# Mutating an antibody Fv against a carrier domain-containing protein

The target was a carrier domain-containing protein from Streptosporangiaceae, possibly a single domain of it.

Target sequence: MVRERLAAMVASASDGAVTAEEAMAAAVPLSALGITSLAQMRLIDAVENEFEVEIDLAGDGFELLDDLDVLERYIKAHRSDS

Starting Fv, numbered sequentially along each chain: VH: QVQLKQSDAELVKPGASVKISCKASGYTFTDRFIHWVKQKPEQGLDWIGYIAPKNGNTKYNEKFKDKVTLTADKSSSTASMHLNSLTSEDSAVYFCKRISGAAEYWGQGTTLTVSS VL: DILMTQSHKFMSTSVGDRVSITCKASQDISVSLAWYQQKPGRSPKVLIYSGSLRYTGVPDRFTGSGSGTDFTLTISNVQSEDLTDYFCQQKYSEVRTFGVGTKLELK

Predicted complex (target, then binder):
């Protein structure tokens, strides 16, 4: 499932500072769990490559990365031909 | 270092077609979309559309969908913009660009002159 | 489409001055706005994104502010190399649109 894959990407991008389980269960923005700016950039790269989407931070903002449900909806809306 | 190298300036007659190319280097070509932008003096910039080189998917500004066709060649790391049925309104500088996070990398621009 | 209006096509200033360039959106775009600098014969370069965030390597004298519909690029202590063109771009909608630009000239 997309959400579970995203949680694994968070864990990989953060070198385990936030585990996949912590990301799946998060009740706060992921940035509040201590994700560094470097981990956020790694997450962007992983998402873009896995799902064939483009994340433009100047338009989409860092908040897109804070909530896996929001990010999943973004991916589903932008990976299909529209 | 990321570089987008565009093809040389073109002088063409009305009614002709032209291809403007954008060769990428310094990154994996299929990892990023290539966007195209038109700039006319004193009329500003228009976003034309993008191509996703990995799968060939495109998105066009409705204003350009009947004028422009975007393609990408993975083997040469080159995105191309094809303009058809040229008129003087197509005379402009055309840029390719890619985005990574908040960073933007622009080609040097290609000047197209359509002259009767 | 979202119309981006830069009310002054030309602005005159002197080296060392403070100048503010404005951009107005035809609808609320939150902070989804970038400012670009473009020198003659060159491609645009990003100065400010998300309304107020300076891009890497951009001098502190460039400041972006605003949200919603009204945005400002302020240049404090203007330098001679700053006397060039500035554009805003909204990134709120998928169809990106730009202001027509403001040329900053020597008074």
């Amino acid at each position: 499932m997309v959400r579970e894959r995203l949680a694994a990407m968070v864990a990989s991008a953060s070198d385990g500072a936030v585990t996949a389980e912590e990301a799946m269960a998060a009740a706060v923005p992921l940035s509040a769990l201590g994700i560094t700016s470097l981990a956020q950039m790694r997450l962007i790269d992983a998402v873009e490559n896995e799902f064939e989407v483009e994340i433009d931070l100047a338009g989409d903002g860092f908040e897109l990365l804070d909530d896996l449900d929001v990010l999943e909806r973004y991916i589903k809306a932008h990976r299909s031909d529209s | 270092q990321v570089q987008l190298k565009q093809s040389d300036a073109e002088l063409v007659k009305p009614g002709a077609s032209v291809k403007i190319s954008c060769k990428a280097s310094g990154y994996t070509f299929t990892d990023r979309f290539i966007h195209w932008v038109k700039q006319k003096p004193e009329q500003g910039l228009d976003w034309i559309g993008y191509i996703a080189p990995k799968n060939g998917n495109t998105k066009y500004n409705e204003k350009f969908k009947d004028k422009v066709t975007l393609t990408a060649d993975k083997s040469s790391s080159t995105a191309s913009m094809h303009l058809n049925s040229l008129t003087s309104e197509d005379s402009a500088v055309y840029f390719c660009k890619r985005i990574s996070g908040a960073a933007e990398y622009w080609g040097q621009g290609t000047t197209l002159t359509v002259s009767s | 489409d979202i119309l981006m209006t830069q009310s002054h096509k030309f602005m005159s200033t002197s080296v060392g001055d403070r100048v503010s360039i404005t951009c107005k959106a035809s609808q609320d775009i939150s902070v989804s706005l970038a400012w670009y600098q473009q020198k003659p014969g060159r491609s645009p370069k990003v100065l400010i994104y998300s309304g107020s965030l300076r891009y890497t390597g951009v001098p502190d004298r460039f400041t972006g502010s605003g949200s919603g519909t009204d945005f400002t690029l302020t240049i404090s202590n203007v330098q001679s190399e700053d006397l060039t063109d500035y554009f805003c771009q909204q990134k709120y909608s998928e169809v990106r649109t730009f202001g027509v630009g403001t040329k900053l000239e020597l008074k």

Every structure here was modeled, and every statement about binding is a prediction drawn from those models, not a measurement.

Round 1. VL Y49->N and VL K91->L were made together. Framework Y49 had rested against target A58, while K91 in CDR-L3 touched target D56, A58 and G59 and formed a salt bridge with D56. The pair was predicted to impair binding severely, so the starting design remained the baseline. No reliable complex emerged. Losing the ring, the positive charge or both could have been responsible.

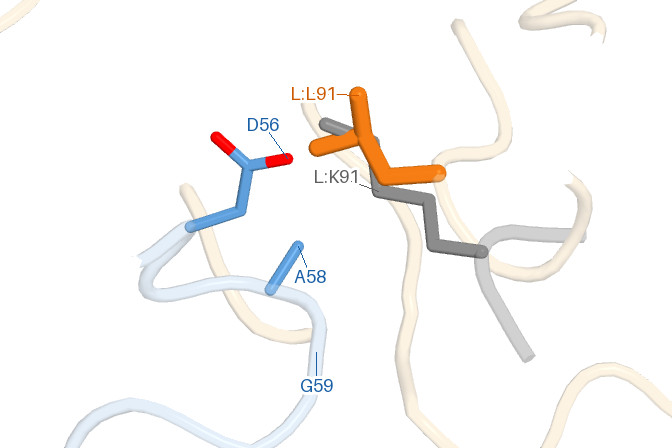
VL K91->L beside target D56, A58 and G59, with the old side chain gray, the new one orange and target residues blue. Each close-up shows one of several predicted models, with close polar atoms joined by dashes; the text counts only contacts that most of the models share.

Round 2. VH I99->R replaced a CDR-H3 residue lying against target E54 and D56. A large predicted loss followed, and the binding geometry became uncertain. Although arginine complements acidic neighbors in charge, it may have been too long for this space.

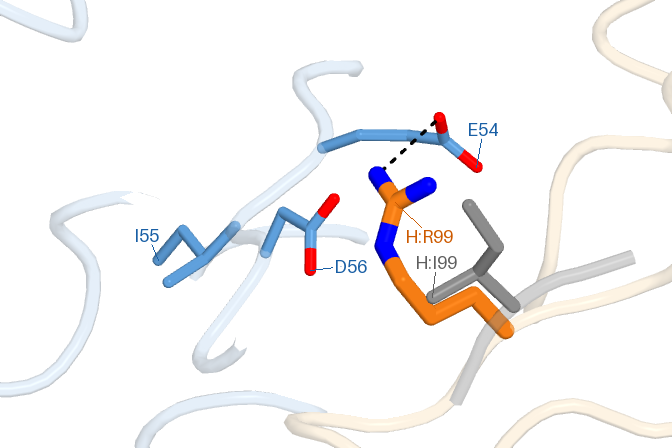
VH I99->R with target E54, I55 and D56.

Round 3. VH A102->I enlarged a CDR-H3 residue that only grazed target L57. It was predicted to improve binding and entered the baseline. Isoleucine settled against target L57 and F62, probably covering a hydrophobic helical surface that alanine could hardly reach.

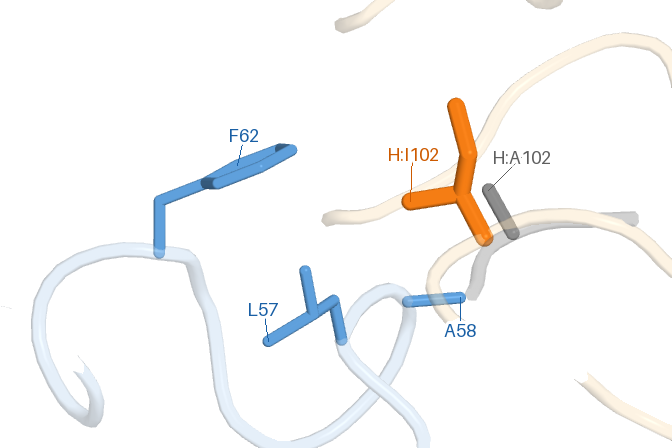
VH A102->I with target L57, A58 and F62.

Round 4. VL E94->L altered a CDR-L3 residue with no lasting target contact. The result was a predicted loss. Leucine made no steady contact either, but VH F33 lost its packing against target E52, as did VH I102 against target F62. How the mutation caused this was unclear.

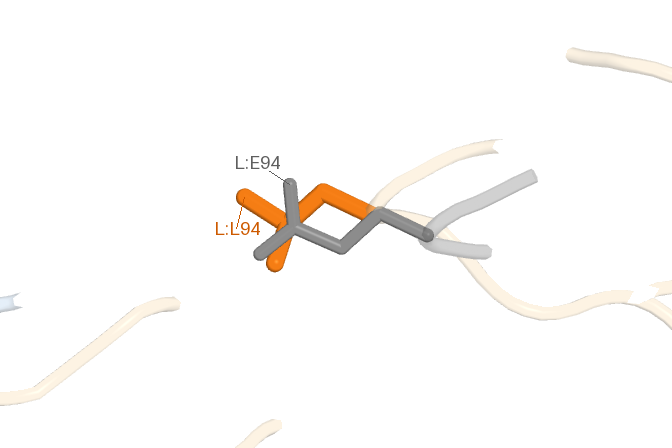
VL E94->L, with no target residue near enough to draw.

Round 5. VL Y49->Q removed the framework ring that rested on target A58. Predicted binding fell steeply, and the Fv could not be placed reliably. A flexible amide apparently could not substitute for tyrosine's broad packing surface, which may also have contributed in round 1.

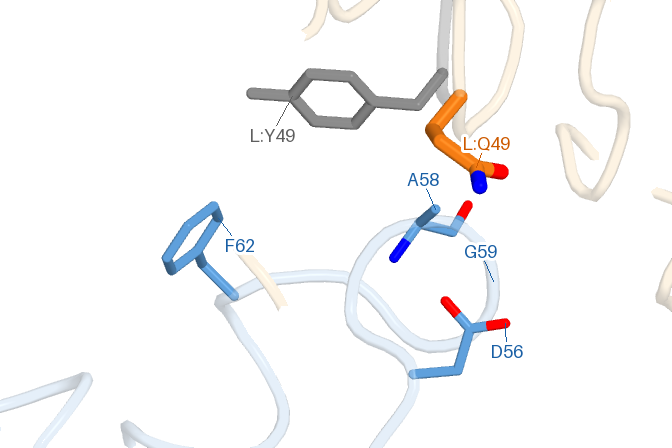
VL Y49->Q, overlaid on the earlier design's pose, with target D56, A58, G59 and F62.

Round 6. VL S50->I changed a CDR-L2 serine that hydrogen-bonded to the backbone of target A58. This brought a large predicted loss and no trustworthy pose. Isoleucine lacks the hydroxyl, and its branched bulk may have crowded the target helix.

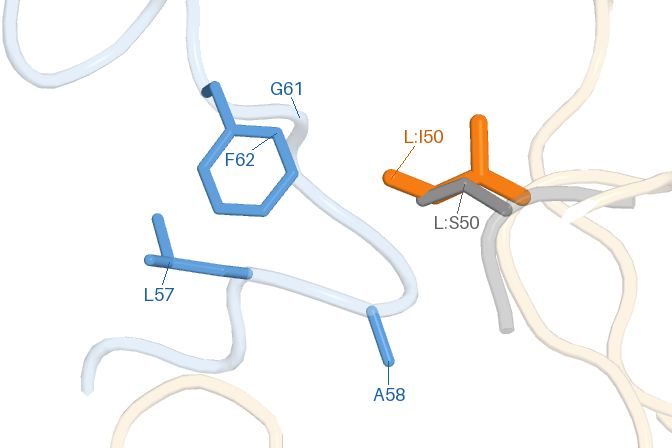
VL S50->I with target L57, A58, G61 and F62.

Round 7. VL K91->R exchanged the lysine that touched target A58 and G59 and paired with D56. Predicted binding was essentially unchanged, and the baseline kept lysine. Arginine gave up the G59 contact but preserved the others, including the salt bridge, suggesting that charge mattered more here than exact shape.

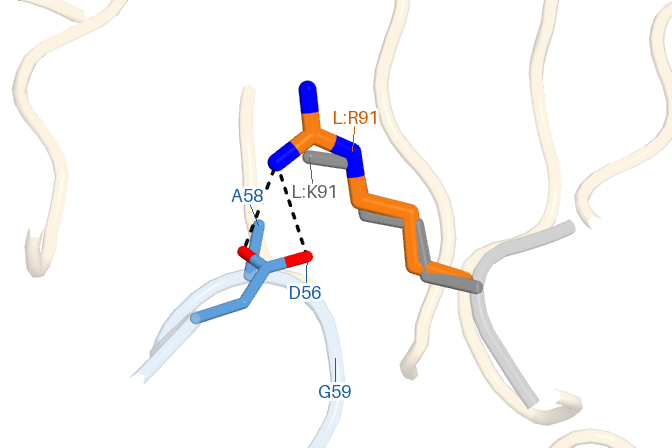
VL K91->R with target D56, A58 and G59.

Round 8. VH I99->Y and VL K91->Y replaced the isoleucine against target E54 and D56 and the lysine paired with D56. Together they were predicted to impair binding greatly. No dependable pose was available, leaving crowding by the rings and removal of the salt bridge as possible, inseparable causes.

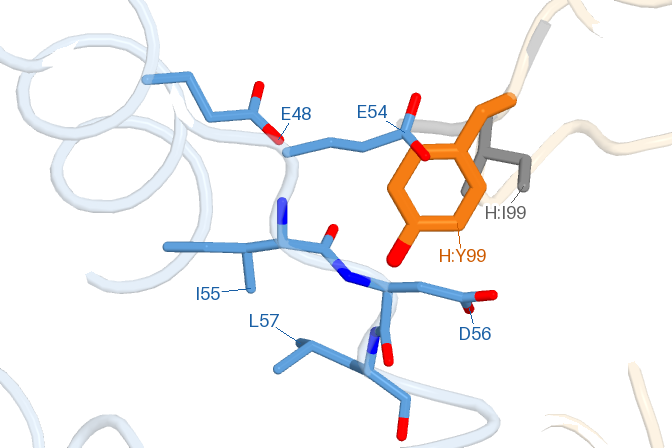
VH I99->Y, overlaid on the earlier design's pose, with target E48, E54, I55, D56 and L57.

Round 9. VH N55->S was combined with VL E94->L. N55, in CDR-H2, had hydrogen-bonded to target S80, while E94 had no steady partner. The pair gave a predicted gain, and both mutations joined the baseline. Serine formed hydrogen bonds with target E52, one involving backbone. VH A52 now touched E52 too, and VH N57 bonded to target E52 and S80, although VH K54 lost its E52 salt bridge and VH F33 its S80 contact. Since the leucine still had no partner and had been unfavorable alone, the smaller serine probably drove the gain by letting CDR-H2 resettle.

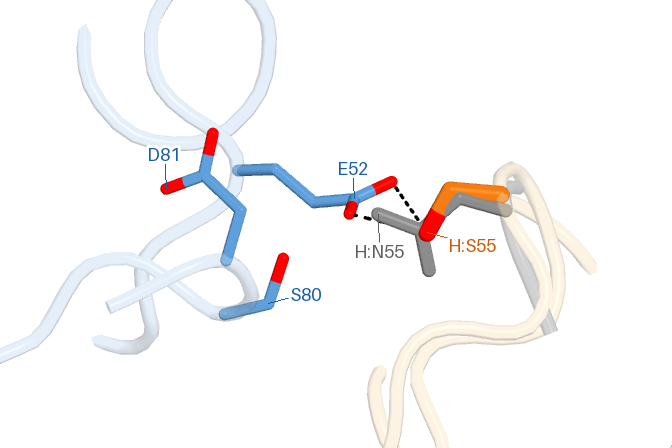
VH N55->S with target E52, S80 and D81.

Round 10. VH F33->H came with VH N57->K. F33, in CDR-H1, had covered target E52, V53 and E54; N57, in CDR-H2, had bonded to target E52 and S80 and touched D81. The predicted loss was large. Histidine retained only V53 and E54, lysine merely brushed target E52 and S82, and VH K59 lost a hydrogen bond to the S82 backbone. Either mutation could have loosened the hold around E52.

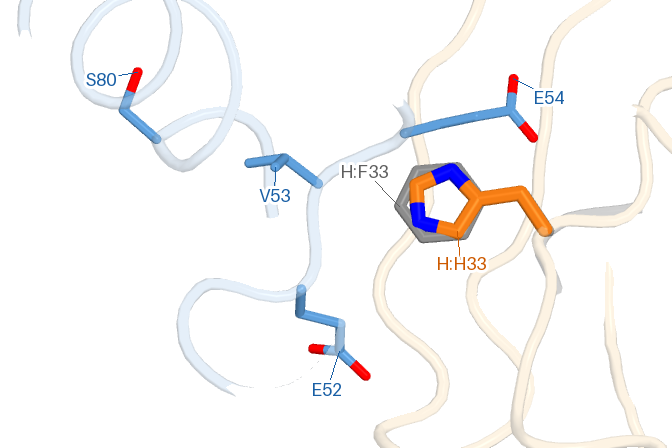
VH F33->H with target E52, V53, E54 and S80.

Round 11. VH F33->P and VH I102->G removed the ring over target E52 to E54 and the side chain then resting on target L57 and A58. They were predicted to impair binding sharply, and no convincing complex formed. Stripping two packing surfaces was a likely cause, though proline and glycine can also change loop shape.

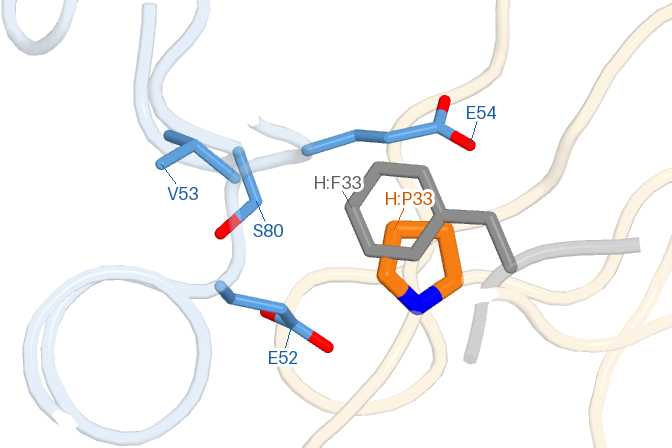
VH F33->P with target E52, V53, E54 and S80.

Round 12. VH I99->M substituted an unbranched side chain for the isoleucine against target E54 and D56. This produced a predicted loss. Methionine only skimmed both residues, and the disappearance of a close like-charge approach between VH E104 and target D56 did not compensate. Isoleucine's compact shape seemed to matter beyond hydrophobicity alone.

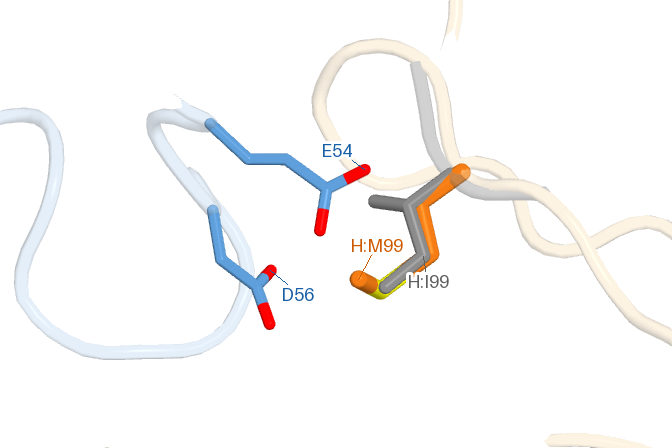
VH I99->M with target E54 and D56.

Round 13. VH I102->L moved the branch point of the side chain touching target L57 and A58. A predicted gain made this the new baseline. Leucine held both contacts and reached target F62 as well, probably fitting the hydrophobic patch more fully. VL S50 lost its bond to the target A58 backbone, suggesting that round 6 reflected bulk more than a missing bond.

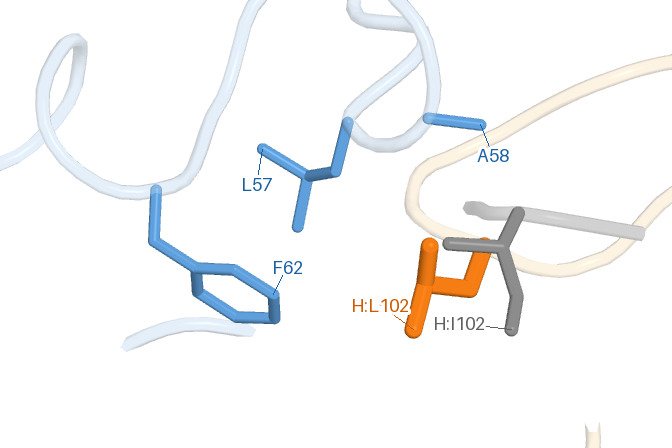
VH I102->L with target L57, A58 and F62.

Round 14. VH G101->H added a side chain where the CDR-H3 backbone hydrogen-bonded to the backbone of target I55 and L57. Predicted binding held about level, so glycine stayed. Histidine touched target M41 and I44 and bonded to D45, but only the L57 backbone bond survived. The new contacts may simply have offset the lost one.

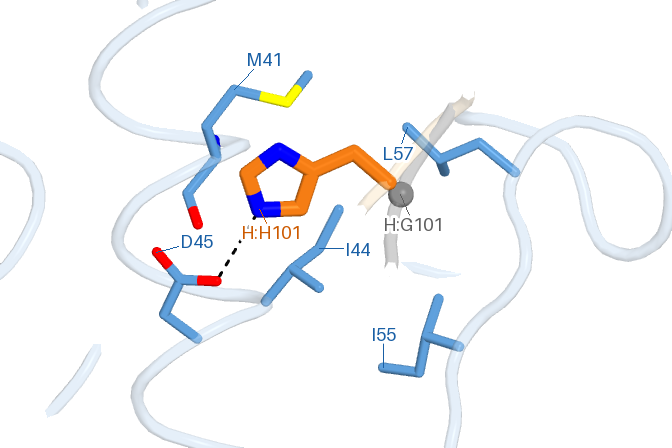
VH G101->H with target M41, I44, D45, I55 and L57.

Round 15. VH A52->I enlarged a CDR-H2 alanine lying against target E52. The mutation was predicted to impair binding. Isoleucine still touched E52, but VH S55 lost its backbone hydrogen bond with that residue, and VH N57 let go of target S80. The extra volume likely displaced these neighbors.

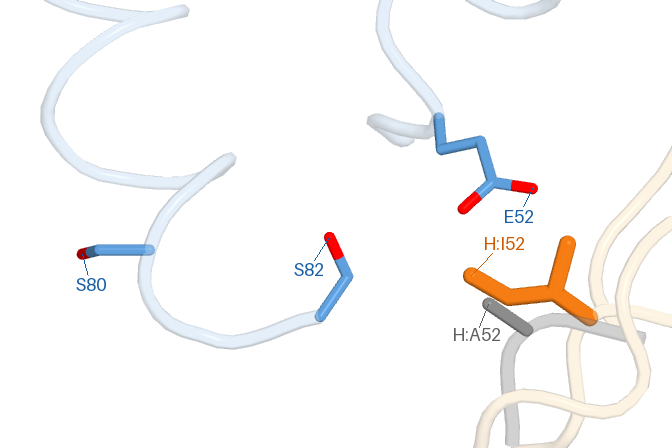
VH A52->I with target E52, S80 and S82.

Round 16. VH A52->I was paired with VH I99->Y, at positions touching target E52 and D56, respectively. A large predicted loss resulted. Isoleucine kept E52 and tyrosine met target E54 and D56, but backbone-involving hydrogen bonds from VH K54 to target N49 and VH S55 to target E52 vanished. As the loss exceeded that of round 15, tyrosine probably added further crowding.

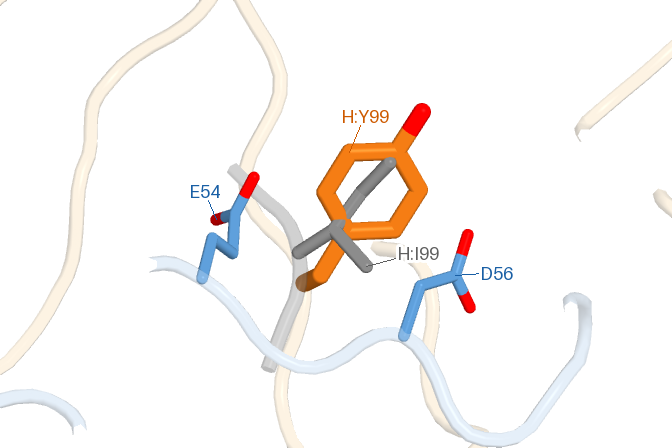
VH I99->Y with target E54 and D56.

The best design was the baseline from round 13, carrying VH N55->S, VH A102->L and VL E94->L. Its interface was modeled with confidence, and its predicted gain over the start was large.

Final Fv: VH: QVQLKQSDAELVKPGASVKISCKASGYTFTDRFIHWVKQKPEQGLDWIGYIAPKSGNTKYNEKFKDKVTLTADKSSSTASMHLNSLTSEDSAVYFCKRISGLAEYWGQGTTLTVSS VL: DILMTQSHKFMSTSVGDRVSITCKASQDISVSLAWYQQKPGRSPKVLIYSGSLRYTGVPDRFTGSGSGTDFTLTISNVQSEDLTDYFCQQKYSLVRTFGVGTKLELK

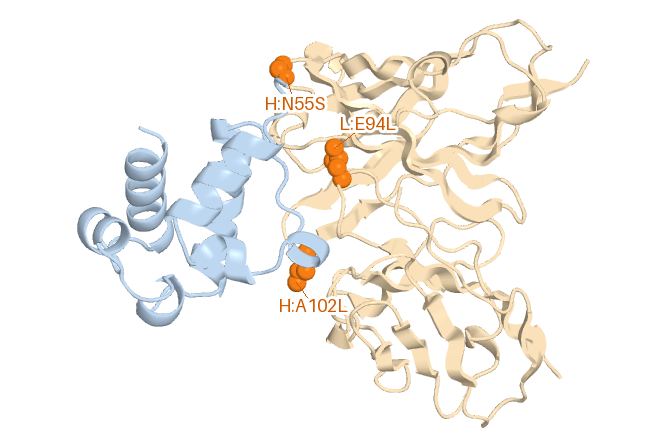
The whole final complex, with the target pale blue, the binder pale orange and side chains that differ from the start as orange spheres.

The predictions favored a binder that met this target's acidic surface with well-placed positive and polar groups. VH R32 paired with target D45 and E48, VH H35 hydrogen-bonded to target E54, and VL K91 and R96 paired with target D56, with arginine also tolerated at VL 91. Around target E52, they favored small residues, VH A52 and S55, alongside VH N57 bonded to target S80. VL L94 was carried along without evidence of a benefit of its own.

For packing, the predictions favored leucine at VH 102 over target L57, A58 and F62, tyrosine at VL 49 against target A58, and compact isoleucine at VH 99. VH G101 supplied backbone hydrogen bonds, and VH F33 covered target E52 to E54, although it was never mutated alone. The changes to avoid, by these predictions, were added bulk at VH 52 or VL 50, longer or aromatic side chains at VH 99 even when the charge looked complementary, loss of the VL 49 ring, and probably removal of the positive charge at VL 91.